# Reading the interface of a minibinder to a DUF6673 protein

We start with a helical minibinder of 83 residues that lays its first and third helices against our target, a DUF6673 domain-containing protein from Eubacteriales. Every structure here is computed, and every verdict rests on a predicted interface score, with no affinity measured.

The target: MIEVVLQGQTLKANLLNPEVSKRYEDGFDKVVKTFNEAAKCERGSDGIRMQCQAVIDYVTDIFGEEQAKKVFGESTDLLECMDILEEMYDIYEKHVTPKVTEKKQELIDRFSK

The starting binder: RRRRARRGSFRYRIGRRLAAMMLSAFRQRNPNASPRAVRLFEEIAERMAESGSRAHFRIALLLMNFDRPLDEDDLRAIKAELD

Folding the sequences together gives this model.
């Protein structure tokens, strides 16, 4: 389990599990596609709803409904959802890569000449 | 040389998709853009696609949600923000 911070909330997911990692990458791509489709909506409120729901669904798919509720609260808006998507874009570099690098360095120190 | 996302990586794939979508949206919203404006926007989109940076991703999200045409002054300001 890897700890991640989204909008000040600490969440946990098994981000080094291959199926979770694939779901993260594929889900992110789907959200981006939905943002593009939302731009085509004639009614602006429909586009906002599509984008917000896509981000909510994405965070829910990775962290589960209980943890997602901590992030979004009782209601959200497009600007918050865009911030959250930006944070999701960075979670591997911010929270996963440092732990992997730490482990590699420990092994290098132990076995290097 | 400027650092860029590795080919085949998640960030590179997202960047290429964003660039394609941004260009499509720009042409739809700016049908009368000058050739210079089009070239400037293409440069912006390509640079953002290559970087893979979080800051550039944020700018891309904002541009996809922009509800008015972009003129050359807007594009110069955006290009300056990429630096």
């Amino acid at each position: 389990m890897i700890e991640v911070v989204l909008q000040g909330q600490t969440l946990k997911a098994n981000l080094l599990n291959p199926e979770v990692s694939k779901r993260y990458e594929d889900g992110f791509d789907k959200v981006v596609k939905t943002f593009n489709e939302a731009a085509k909506c004639e009614r602006g409120s429909d586009g906002i709803r599509m984008q917000c729901q896509a981000v909510i669904d994405y965070v829910t798919d990775i962290f589960g409904e209980e943890q997602a509720k901590k992030v979004f609260g009782e209601s959200t808006d497009l600007l918050e959802c865009m911030d959250i998507l930006e944070e999701m874009y960075d979670i591997y570099e911010k929270h996963v890569t440092p732990k992997v690098t730490e482990k590699k360095q420990e092994l290098i120190d132990r076995f290097s000449k | 040389r400027r650092r860029r996302a590795r080919r085949g990586s998640f960030r590179y794939r997202i960047g290429r998709r964003l660039a394609a979508m941004m260009l499509s949206a720009f042409r739809q919203r700016n049908p009368n853009a000058s050739p210079r404006a089009v070239r400037l926007f293409e440069e912006i989109a390509e640079r953002m696609a290559e970087s893979g940076s979080r800051a550039h991703f944020r700018i891309a999200l904002l541009l996809m949600n922009f509800d008015r045409p972009l003129d050359e002054d807007d594009l110069r300001a955006i290009k300056a923000e990429l630096d």

The binder's Phe10, Ile14, Phe57 and Leu61 cover a hydrophobic patch that includes the target's Phe28, Phe35 and Leu85. Around it, binder arginines pair with target carboxylates. Each mutant is compared with the baseline, the best design so far. Edited residues always belong to the binder, and the partners they touch belong to the target.

## 1. Positions 17 and 28

We change arginine 17 to leucine and glutamine 28 to phenylalanine. Arg17 forms a salt bridge with Asp29, close to the like-charged Lys33, while Gln28 has no stable partner.

The pair is predicted to impair binding, and the mutant cannot be placed reliably. Perhaps this particular baseline depends on that salt bridge.

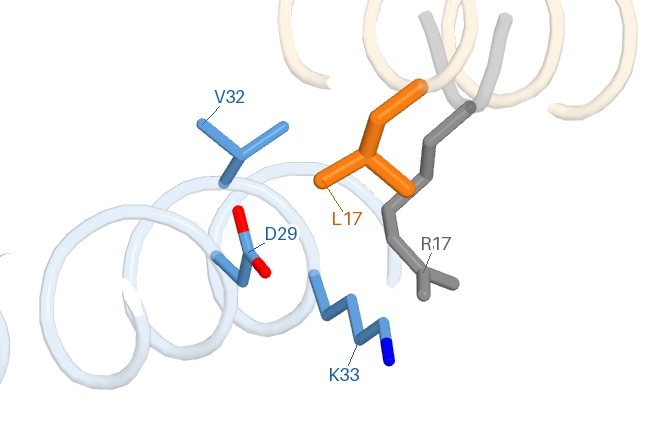
Arginine 17 to leucine near Asp29, Val32 and Lys33, with the old side chain gray, the new one orange and target residues blue. Each close-up shows one of several predicted models, with close polar atoms joined by dashes; the description keeps to bonds found in a majority of the models.

## 2. Positions 10, 11 and 53

Next come phenylalanine 10 to leucine, arginine 11 to threonine and serine 53 to threonine. Phe10 lies against the target's Tyr24, Glu25 and Phe28. Arg11 pairs with Asp90 and Glu93, and Ser53 grazes Tyr89.

By the score this mutant is far inferior. No dependable complex emerges, plausibly because aromatic packing and charge pairing go together.

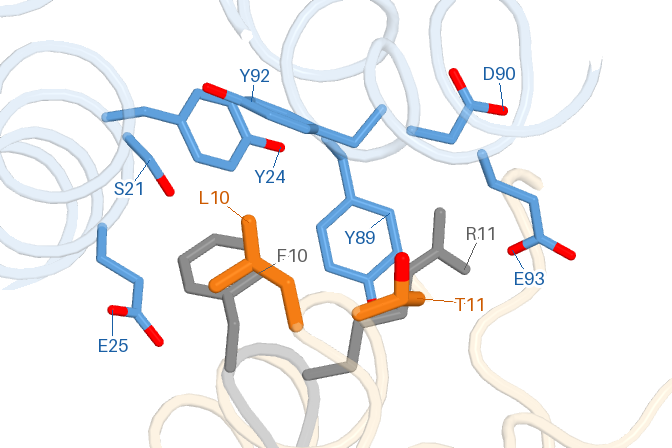
Phenylalanine 10 to leucine and arginine 11 to threonine, near the target's Tyr24, Asp90 and Glu93.

## 3. Positions 17, 57 and 61

Here we try arginine 17 to glutamate, phenylalanine 57 to tryptophan and leucine 61 to valine. Arg17 pairs with Asp29, Phe57 nestles among the target's Phe28, Leu85, Glu86 and Tyr89, and Leu61 meets Phe35 and Leu85.

We expect sharply reduced affinity, and the pose is uncertain. Glutamate could repel Asp29, while the other edits may spoil the hydrophobic fit.

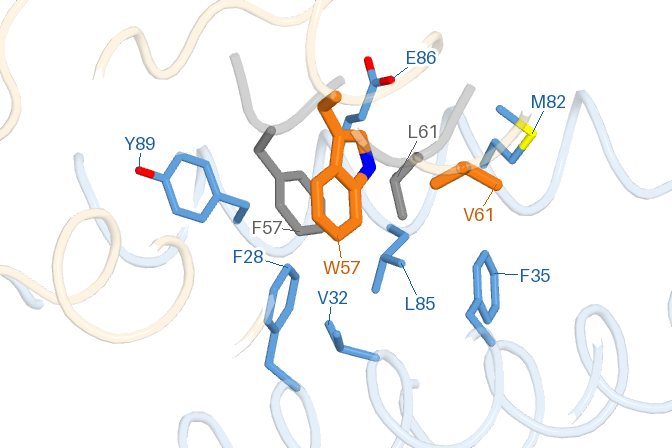
Phenylalanine 57 to tryptophan and leucine 61 to valine, near the target's Phe28, Phe35 and Leu85.

## 4. Positions 21, 24 and 64

Now take methionine 21 to glutamate, serine 24 to aspartate and methionine 64 to phenylalanine. Met21 touches Val32 and Asn36, Ser24 has no regular partner, and Met64 brushes Phe35 and Ala39.

These edits are predicted to improve binding, and all enter the baseline. Glu21 and Asp24 hydrogen-bond to Asn36, Asp24 pairs with Lys40, and Phe64 rests against Phe35 and Asn36. The binder's Gln28 and Arg29 also reach Lys40 and Ala39, respectively. This broader interface probably explains the gain, though we cannot divide the credit.

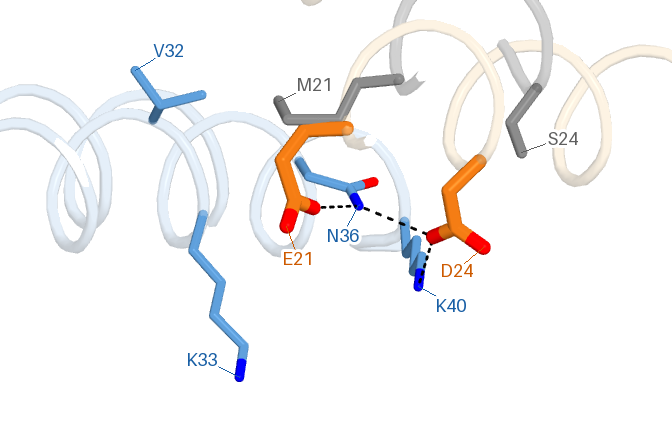
Methionine 21 to glutamate and serine 24 to aspartate, beside Lys33, Asn36 and Lys40.

## 5. Positions 14, 61 and 62

The edits are isoleucine 14 to tyrosine, leucine 61 to arginine and leucine 62 to isoleucine. Ile14 contacts the target's Phe28, Asp29 and Tyr89. Both leucines touch Met82, and Leu61 also meets Phe35 and Leu85.

The result is much inferior by the score, with no trustworthy placement. Burying arginine among nonpolar side chains is a likely cost.

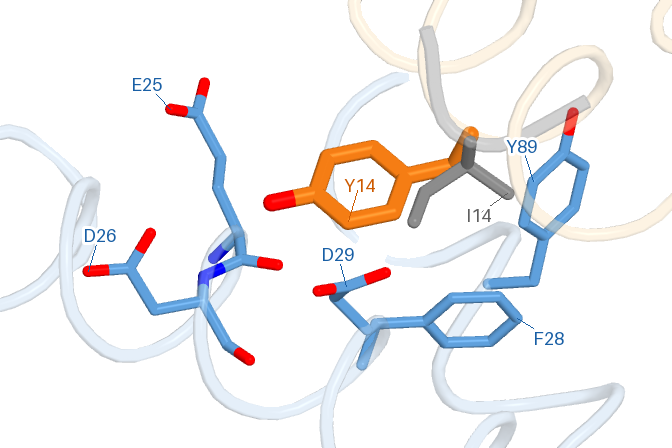
Isoleucine 14 to tyrosine, near the target's Phe28, Asp29 and Tyr89.

## 6. Positions 10, 21 and 24

Consider phenylalanine 10 to alanine, glutamate 21 to phenylalanine and aspartate 24 to serine. Phe10 covers the target's Tyr24 and Phe28, both acids bond to Asn36, and Asp24 pairs with Lys40.

Predicted binding is severely impaired, and the complex is poorly defined. Losing a ring and the acidic contacts together may be too much.

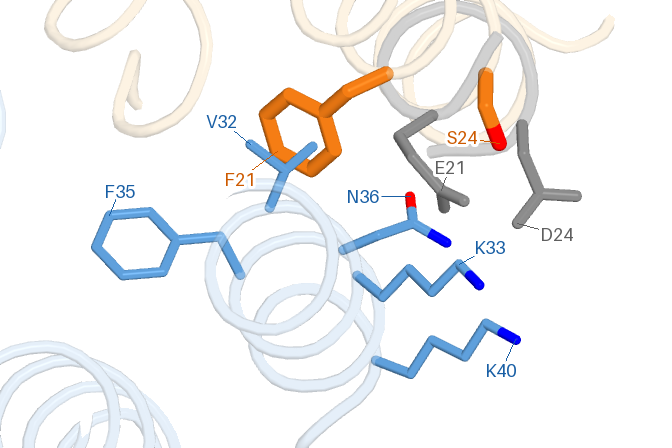
Glutamate 21 to phenylalanine and aspartate 24 to serine, near Asn36 and Lys40.

## 7. Positions 14, 29 and 61

We combine isoleucine 14 to lysine, arginine 29 to tryptophan and leucine 61 to phenylalanine. Ile14 and Leu61 sit on the hydrophobic patch, and Arg29 hydrogen-bonds to the backbone of Ala39.

This mutant is expected to reduce affinity greatly, and its position is unresolved. A charge at 14 or a ring at 61 may disrupt close packing.

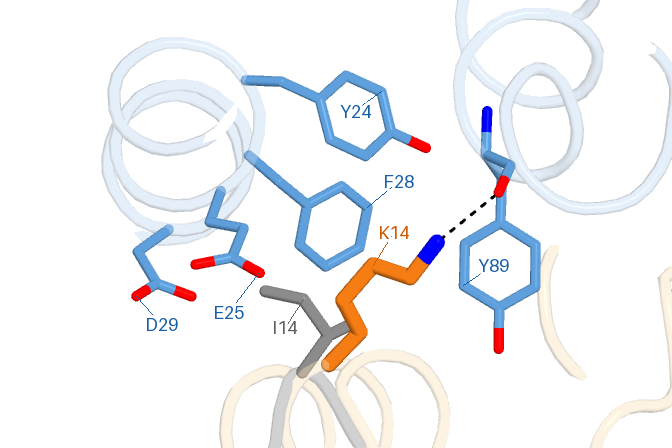
Isoleucine 14 to lysine, near the target's Tyr24, Phe28 and Tyr89.

## 8. Positions 4, 17 and 28

We make arginine 4 to valine, arginine 17 to leucine and glutamine 28 to phenylalanine. Arg4 has no lasting target contact. Arg17 now lies against Asp29 and Val32 without a salt bridge, and Gln28 touches Lys40.

The combination is superior by the score and becomes the baseline. Leu17 and the binder's Phe28 keep those partners, while Val4 makes no contact. Notice that the edits at 17 and 28 fared badly in the first mutant. With no salt bridge left to lose, leucine may now suit Val32, although Val4 could also contribute.

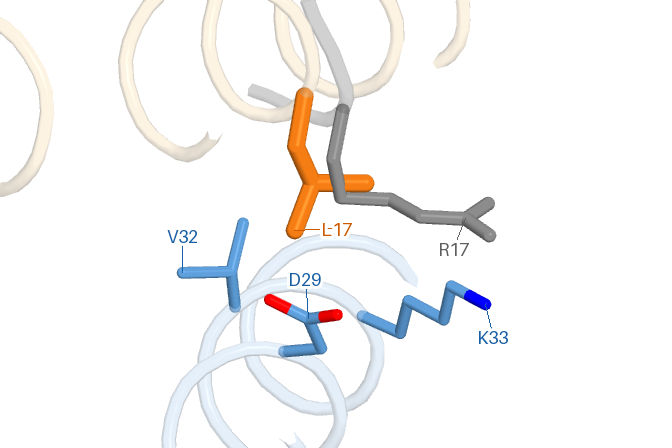
Arginine 17 to leucine, beside Asp29, Val32 and Lys33.

## 9. Positions 13, 24 and 25

This mutant carries arginine 13 to histidine, aspartate 24 to alanine and alanine 25 to glutamate. Arg13 pairs with Asp29, Asp24 engages Asn36 and Lys40, and Ala25 skims Asn36 and Ala39.

It is predicted to impair binding badly, leaving no credible pose. Giving up salt bridges at both ends of the first helix is a plausible cause.

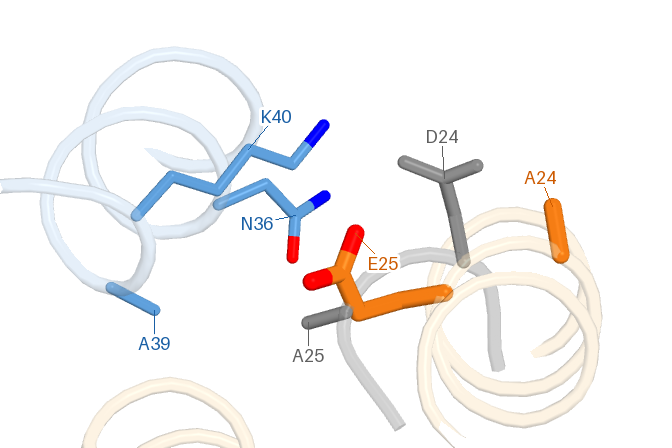
Alanine 25 to glutamate and aspartate 24 to alanine, near Asn36, Ala39 and Lys40.

## 10. Positions 11 and 24

We turn to arginine 11 to asparagine and aspartate 24 to valine. Arg11 leans on Glu93, and Asp24 holds Asn36 and Lys40.

Expected affinity falls steeply, and the placement is unreliable. Valine cannot make aspartate's polar bonds, and asparagine may be too short to reach Glu93.

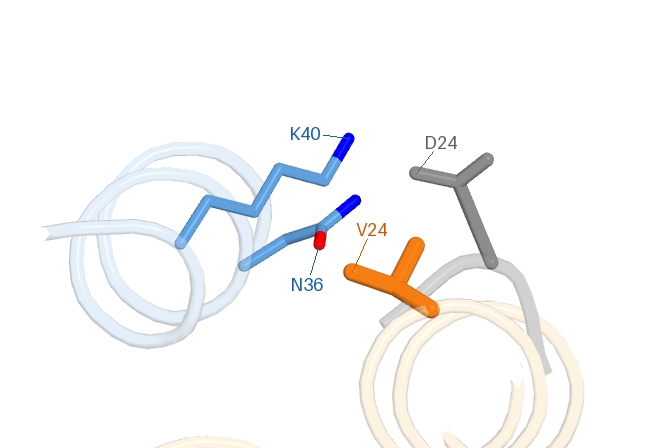
Aspartate 24 to valine near Asn36 and Lys40, with the mutant laid onto the earlier design's pose.

## 11. Positions 48 and 63

Now we have methionine 48 to isoleucine, in the second helix, and leucine 63 to isoleucine, in the third. Neither residue consistently touches the target.

The pair is expected to enhance affinity, so we carry both forward. Neither isoleucine reaches the target, and the binder's Phe10 and Ile14 lose touch with Tyr89. The contacts don't explain this gain.

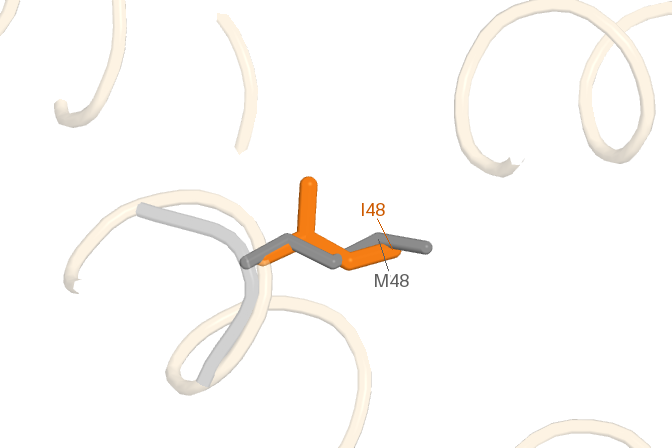
Methionine 48 to isoleucine, with no target residue close enough to draw.

## 12. Positions 21 and 54

Take glutamate 21 to aspartate and arginine 54 to alanine. Glu21 lies along Val32 and Lys33 and bonds to Asn36, while Arg54 pairs with Glu86 and Asp90.

By the score, the mutant is inferior. Asp21 touches only Asn36, without the hydrogen bond, and Ala54 meets Glu86 and Tyr89 but forms no salt bridge. Both reach and charge seem to matter.

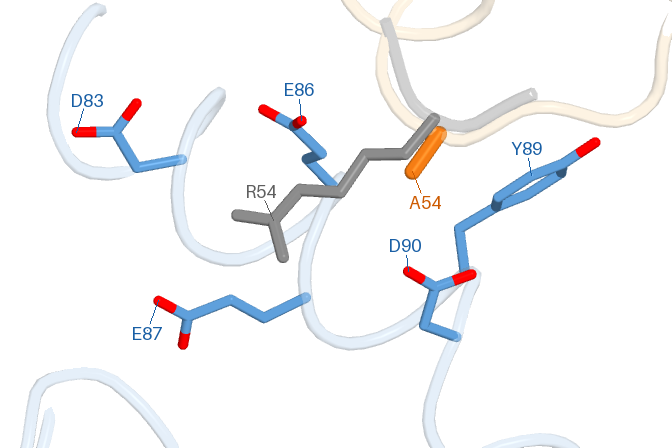
Arginine 54 to alanine, near Glu86, Tyr89 and Asp90.

## 13. Positions 13, 54 and 65

Our edits are arginine 13 to phenylalanine, arginine 54 to histidine and asparagine 65 to lysine. Arg13 pairs with Asp29, Arg54 pairs with Glu86 and Asp90, and Asn65 hydrogen-bonds to Gln51.

The prediction is for greatly impaired binding. Phe13 touches the target's Glu25, His54 hydrogen-bonds to Glu86, and Lys65 keeps the Gln51 bond and reaches Leu78. Apparently these cannot replace the lost salt bridges.

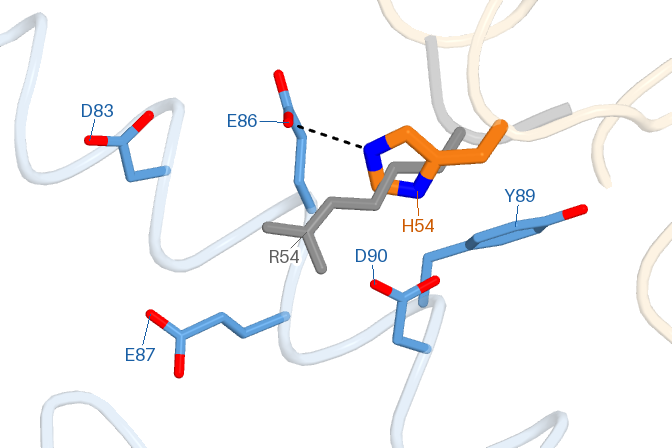
Arginine 54 to histidine, near Glu86, Glu87 and Asp90.

## 14. Positions 54, 58 and 62

We try arginine 54 to lysine, arginine 58 to methionine and leucine 62 to alanine. Both arginines pair with Glu86, Arg54 also with Asp90, and Leu62 only brushes Met82.

Predicted binding is essentially unchanged, and the baseline stays. Lys54 retains the Asp90 salt bridge, Met58 lies against Met82 and Glu86, and Ala62 remains marginal. Keeping a positive charge at 54 may be enough, perhaps helped by methionine's packing.

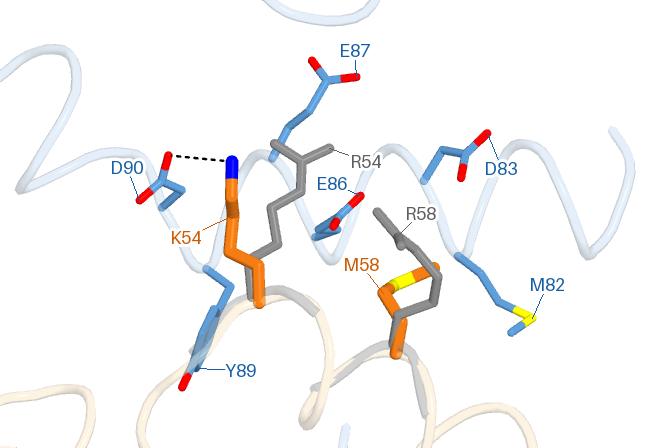
Arginine 54 to lysine and arginine 58 to methionine, near Met82, Glu86 and Asp90.

## 15. Positions 17, 18 and 28

Next are leucine 17 to methionine, leucine 18 to phenylalanine and phenylalanine 28 to asparagine. Leu17 meets Asp29 and Val32, Leu18 grazes Val32, and the binder's Phe28 rests on Lys40.

This mutant is far inferior by the score. Met17 keeps the same partners and Phe18 presses against Val32, but Asn28 scarcely reaches Lys40. Losing the ring against lysine's hydrocarbon chain may hurt, as may crowding at 18.

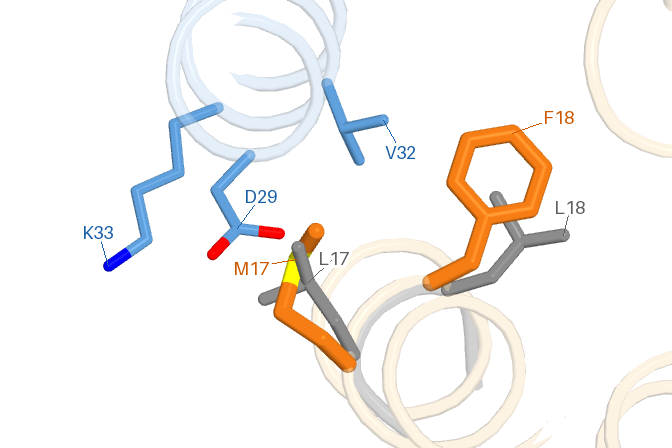
Leucine 17 to methionine and leucine 18 to phenylalanine, near Asp29, Val32 and Lys33.

## 16. Positions 25, 28 and 62

Here we make alanine 25 to arginine, phenylalanine 28 to tyrosine and leucine 62 to methionine. Ala25 skims Asn36 and Ala39, the binder's Phe28 contacts Lys40, and Leu62 brushes Met82.

The edits are expected to reduce affinity. Arg25 meets Ala39, Tyr28 stays on Lys40, and Met62 remains peripheral. The contacts offer no clear reason, though space at 25 may be tight.

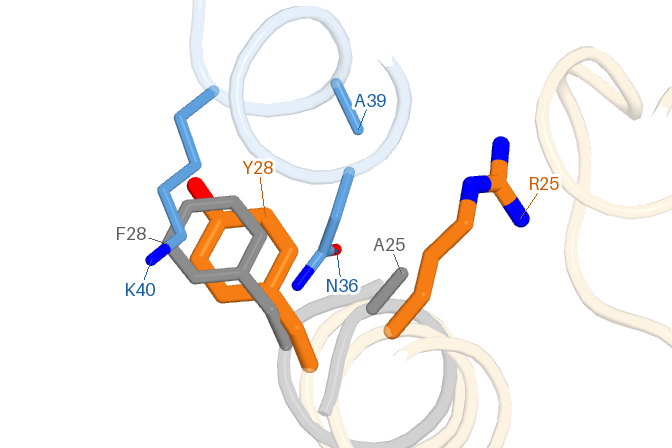
Alanine 25 to arginine and phenylalanine 28 to tyrosine, near Asn36, Ala39 and Lys40.

## 17. Positions 25 and 60

We pair alanine 25 to phenylalanine with alanine 60 to glycine. Ala25 lightly touches Asn36 and Ala39, and Ala60 has no stable target partner.

Together they are predicted to impair binding. Phe25 settles against Ala39, while the binder's Leu61 loses Met82 and Leu62 gains it. Bulk at 25 may shift the fit, or glycine may loosen the third helix.

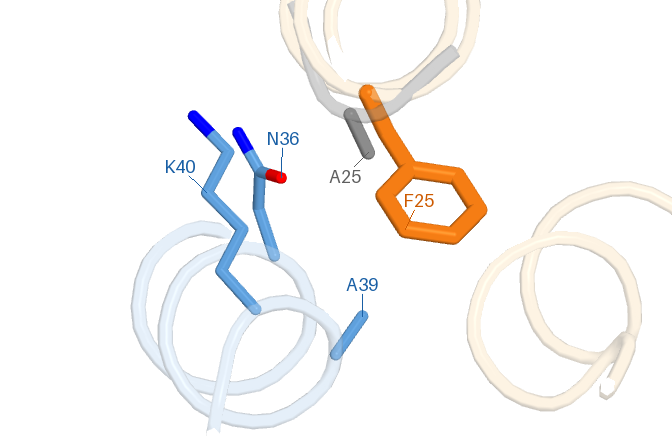
Alanine 25 to phenylalanine, near Asn36, Ala39 and Lys40.

## 18. Positions 18 and 53

Consider leucine 18 to tyrosine and serine 53 to threonine. Leu18 just reaches Val32, and Ser53 just reaches Tyr89.

The score marks this mutant as inferior. Tyr18 contacts the target's Phe28 and Val32, while Thr53 has no steady partner. Again, a ring at 18 may add contact without fitting well.

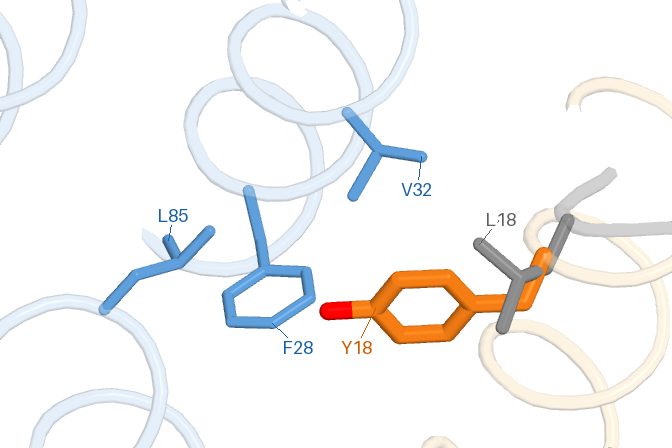
Leucine 18 to tyrosine, near the target's Phe28, Val32 and Leu85.

## 19. Positions 21, 62 and 65

We make glutamate 21 to tryptophan, leucine 62 to isoleucine and asparagine 65 to isoleucine. Glu21 hydrogen-bonds to Asn36 and Asn65 to Gln51, while Leu62 grazes Met82.

A large reduction in affinity is expected. Trp21 touches Val32 and Lys33, Ile65 meets Met82, and Ile62 loses contact. Both hydrogen bonds vanish, as do the salt bridges from the binder's Arg11 to Asp90 and Arg13 to Asp29. Nonpolar bulk seems a poor substitute.

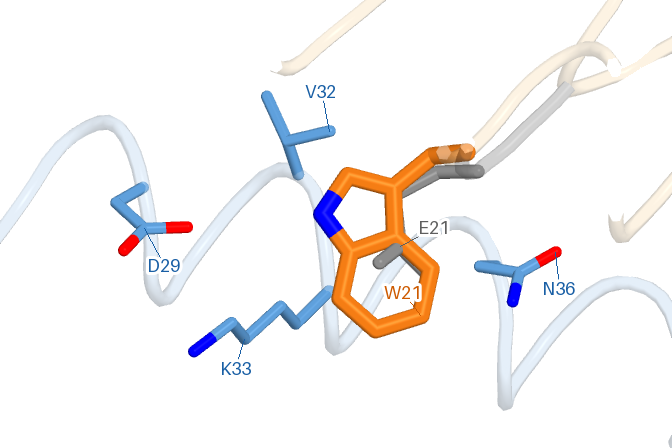
Glutamate 21 to tryptophan, near Val32, Lys33 and Asn36.

## What this target wants

The best design is mutant 11, which accumulates Val4, Leu17, Glu21, Asp24, Phe28, Ile48, Ile63 and Phe64. It is far superior to the start by the score, and its interface is predicted with confidence.

Its sequence: RRRVARRGSFRYRIGRLLAAEMLDAFRFRNPNASPRAVRLFEEIAERIAESGSRAHFRIALLIFNFDRPLDEDDLRAIKAELD

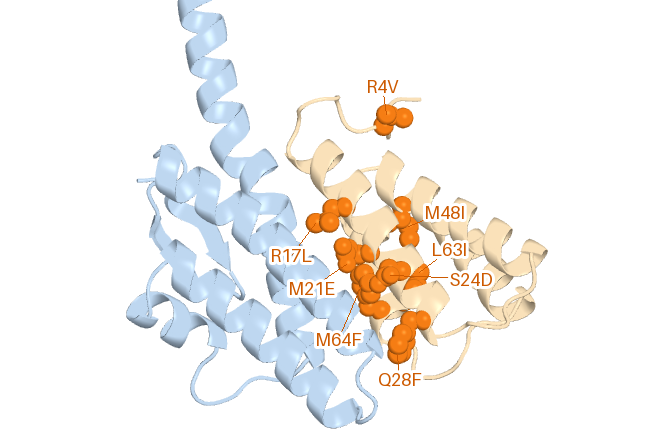
The whole final complex, with the target pale blue, the binder pale orange and side chains that differ from the start as orange spheres.

Because edits always came in groups, the lessons for single positions are inferences. The predictions favor a close-fitting hydrophobic center, with the binder's Phe10, Ile14 and Phe57 around the target's Phe28, Leu61 and Phe64 against Phe35, and Leu17 beside Val32.

Around that center, they favor matched polar groups. The binder's Arg11, Arg13 and Arg54 face the acidic Asp29, Glu86, Asp90 and Glu93, with lysine apparently tolerated at 54. The binder's Glu21 and Asp24 hydrogen-bond to Asn36, and its Asn65 to Gln51. The target's Lys40 takes both a salt bridge from Asp24 and packing from the binder's Phe28.

The predictions argue against charges at binder positions 14 and 61, a smaller residue at 10, rings at 18 or 21, bulk at 25, and losing the charge at 24 or 54. At this target, added contact helps the computed binding only when it fits the shape and chemistry already there.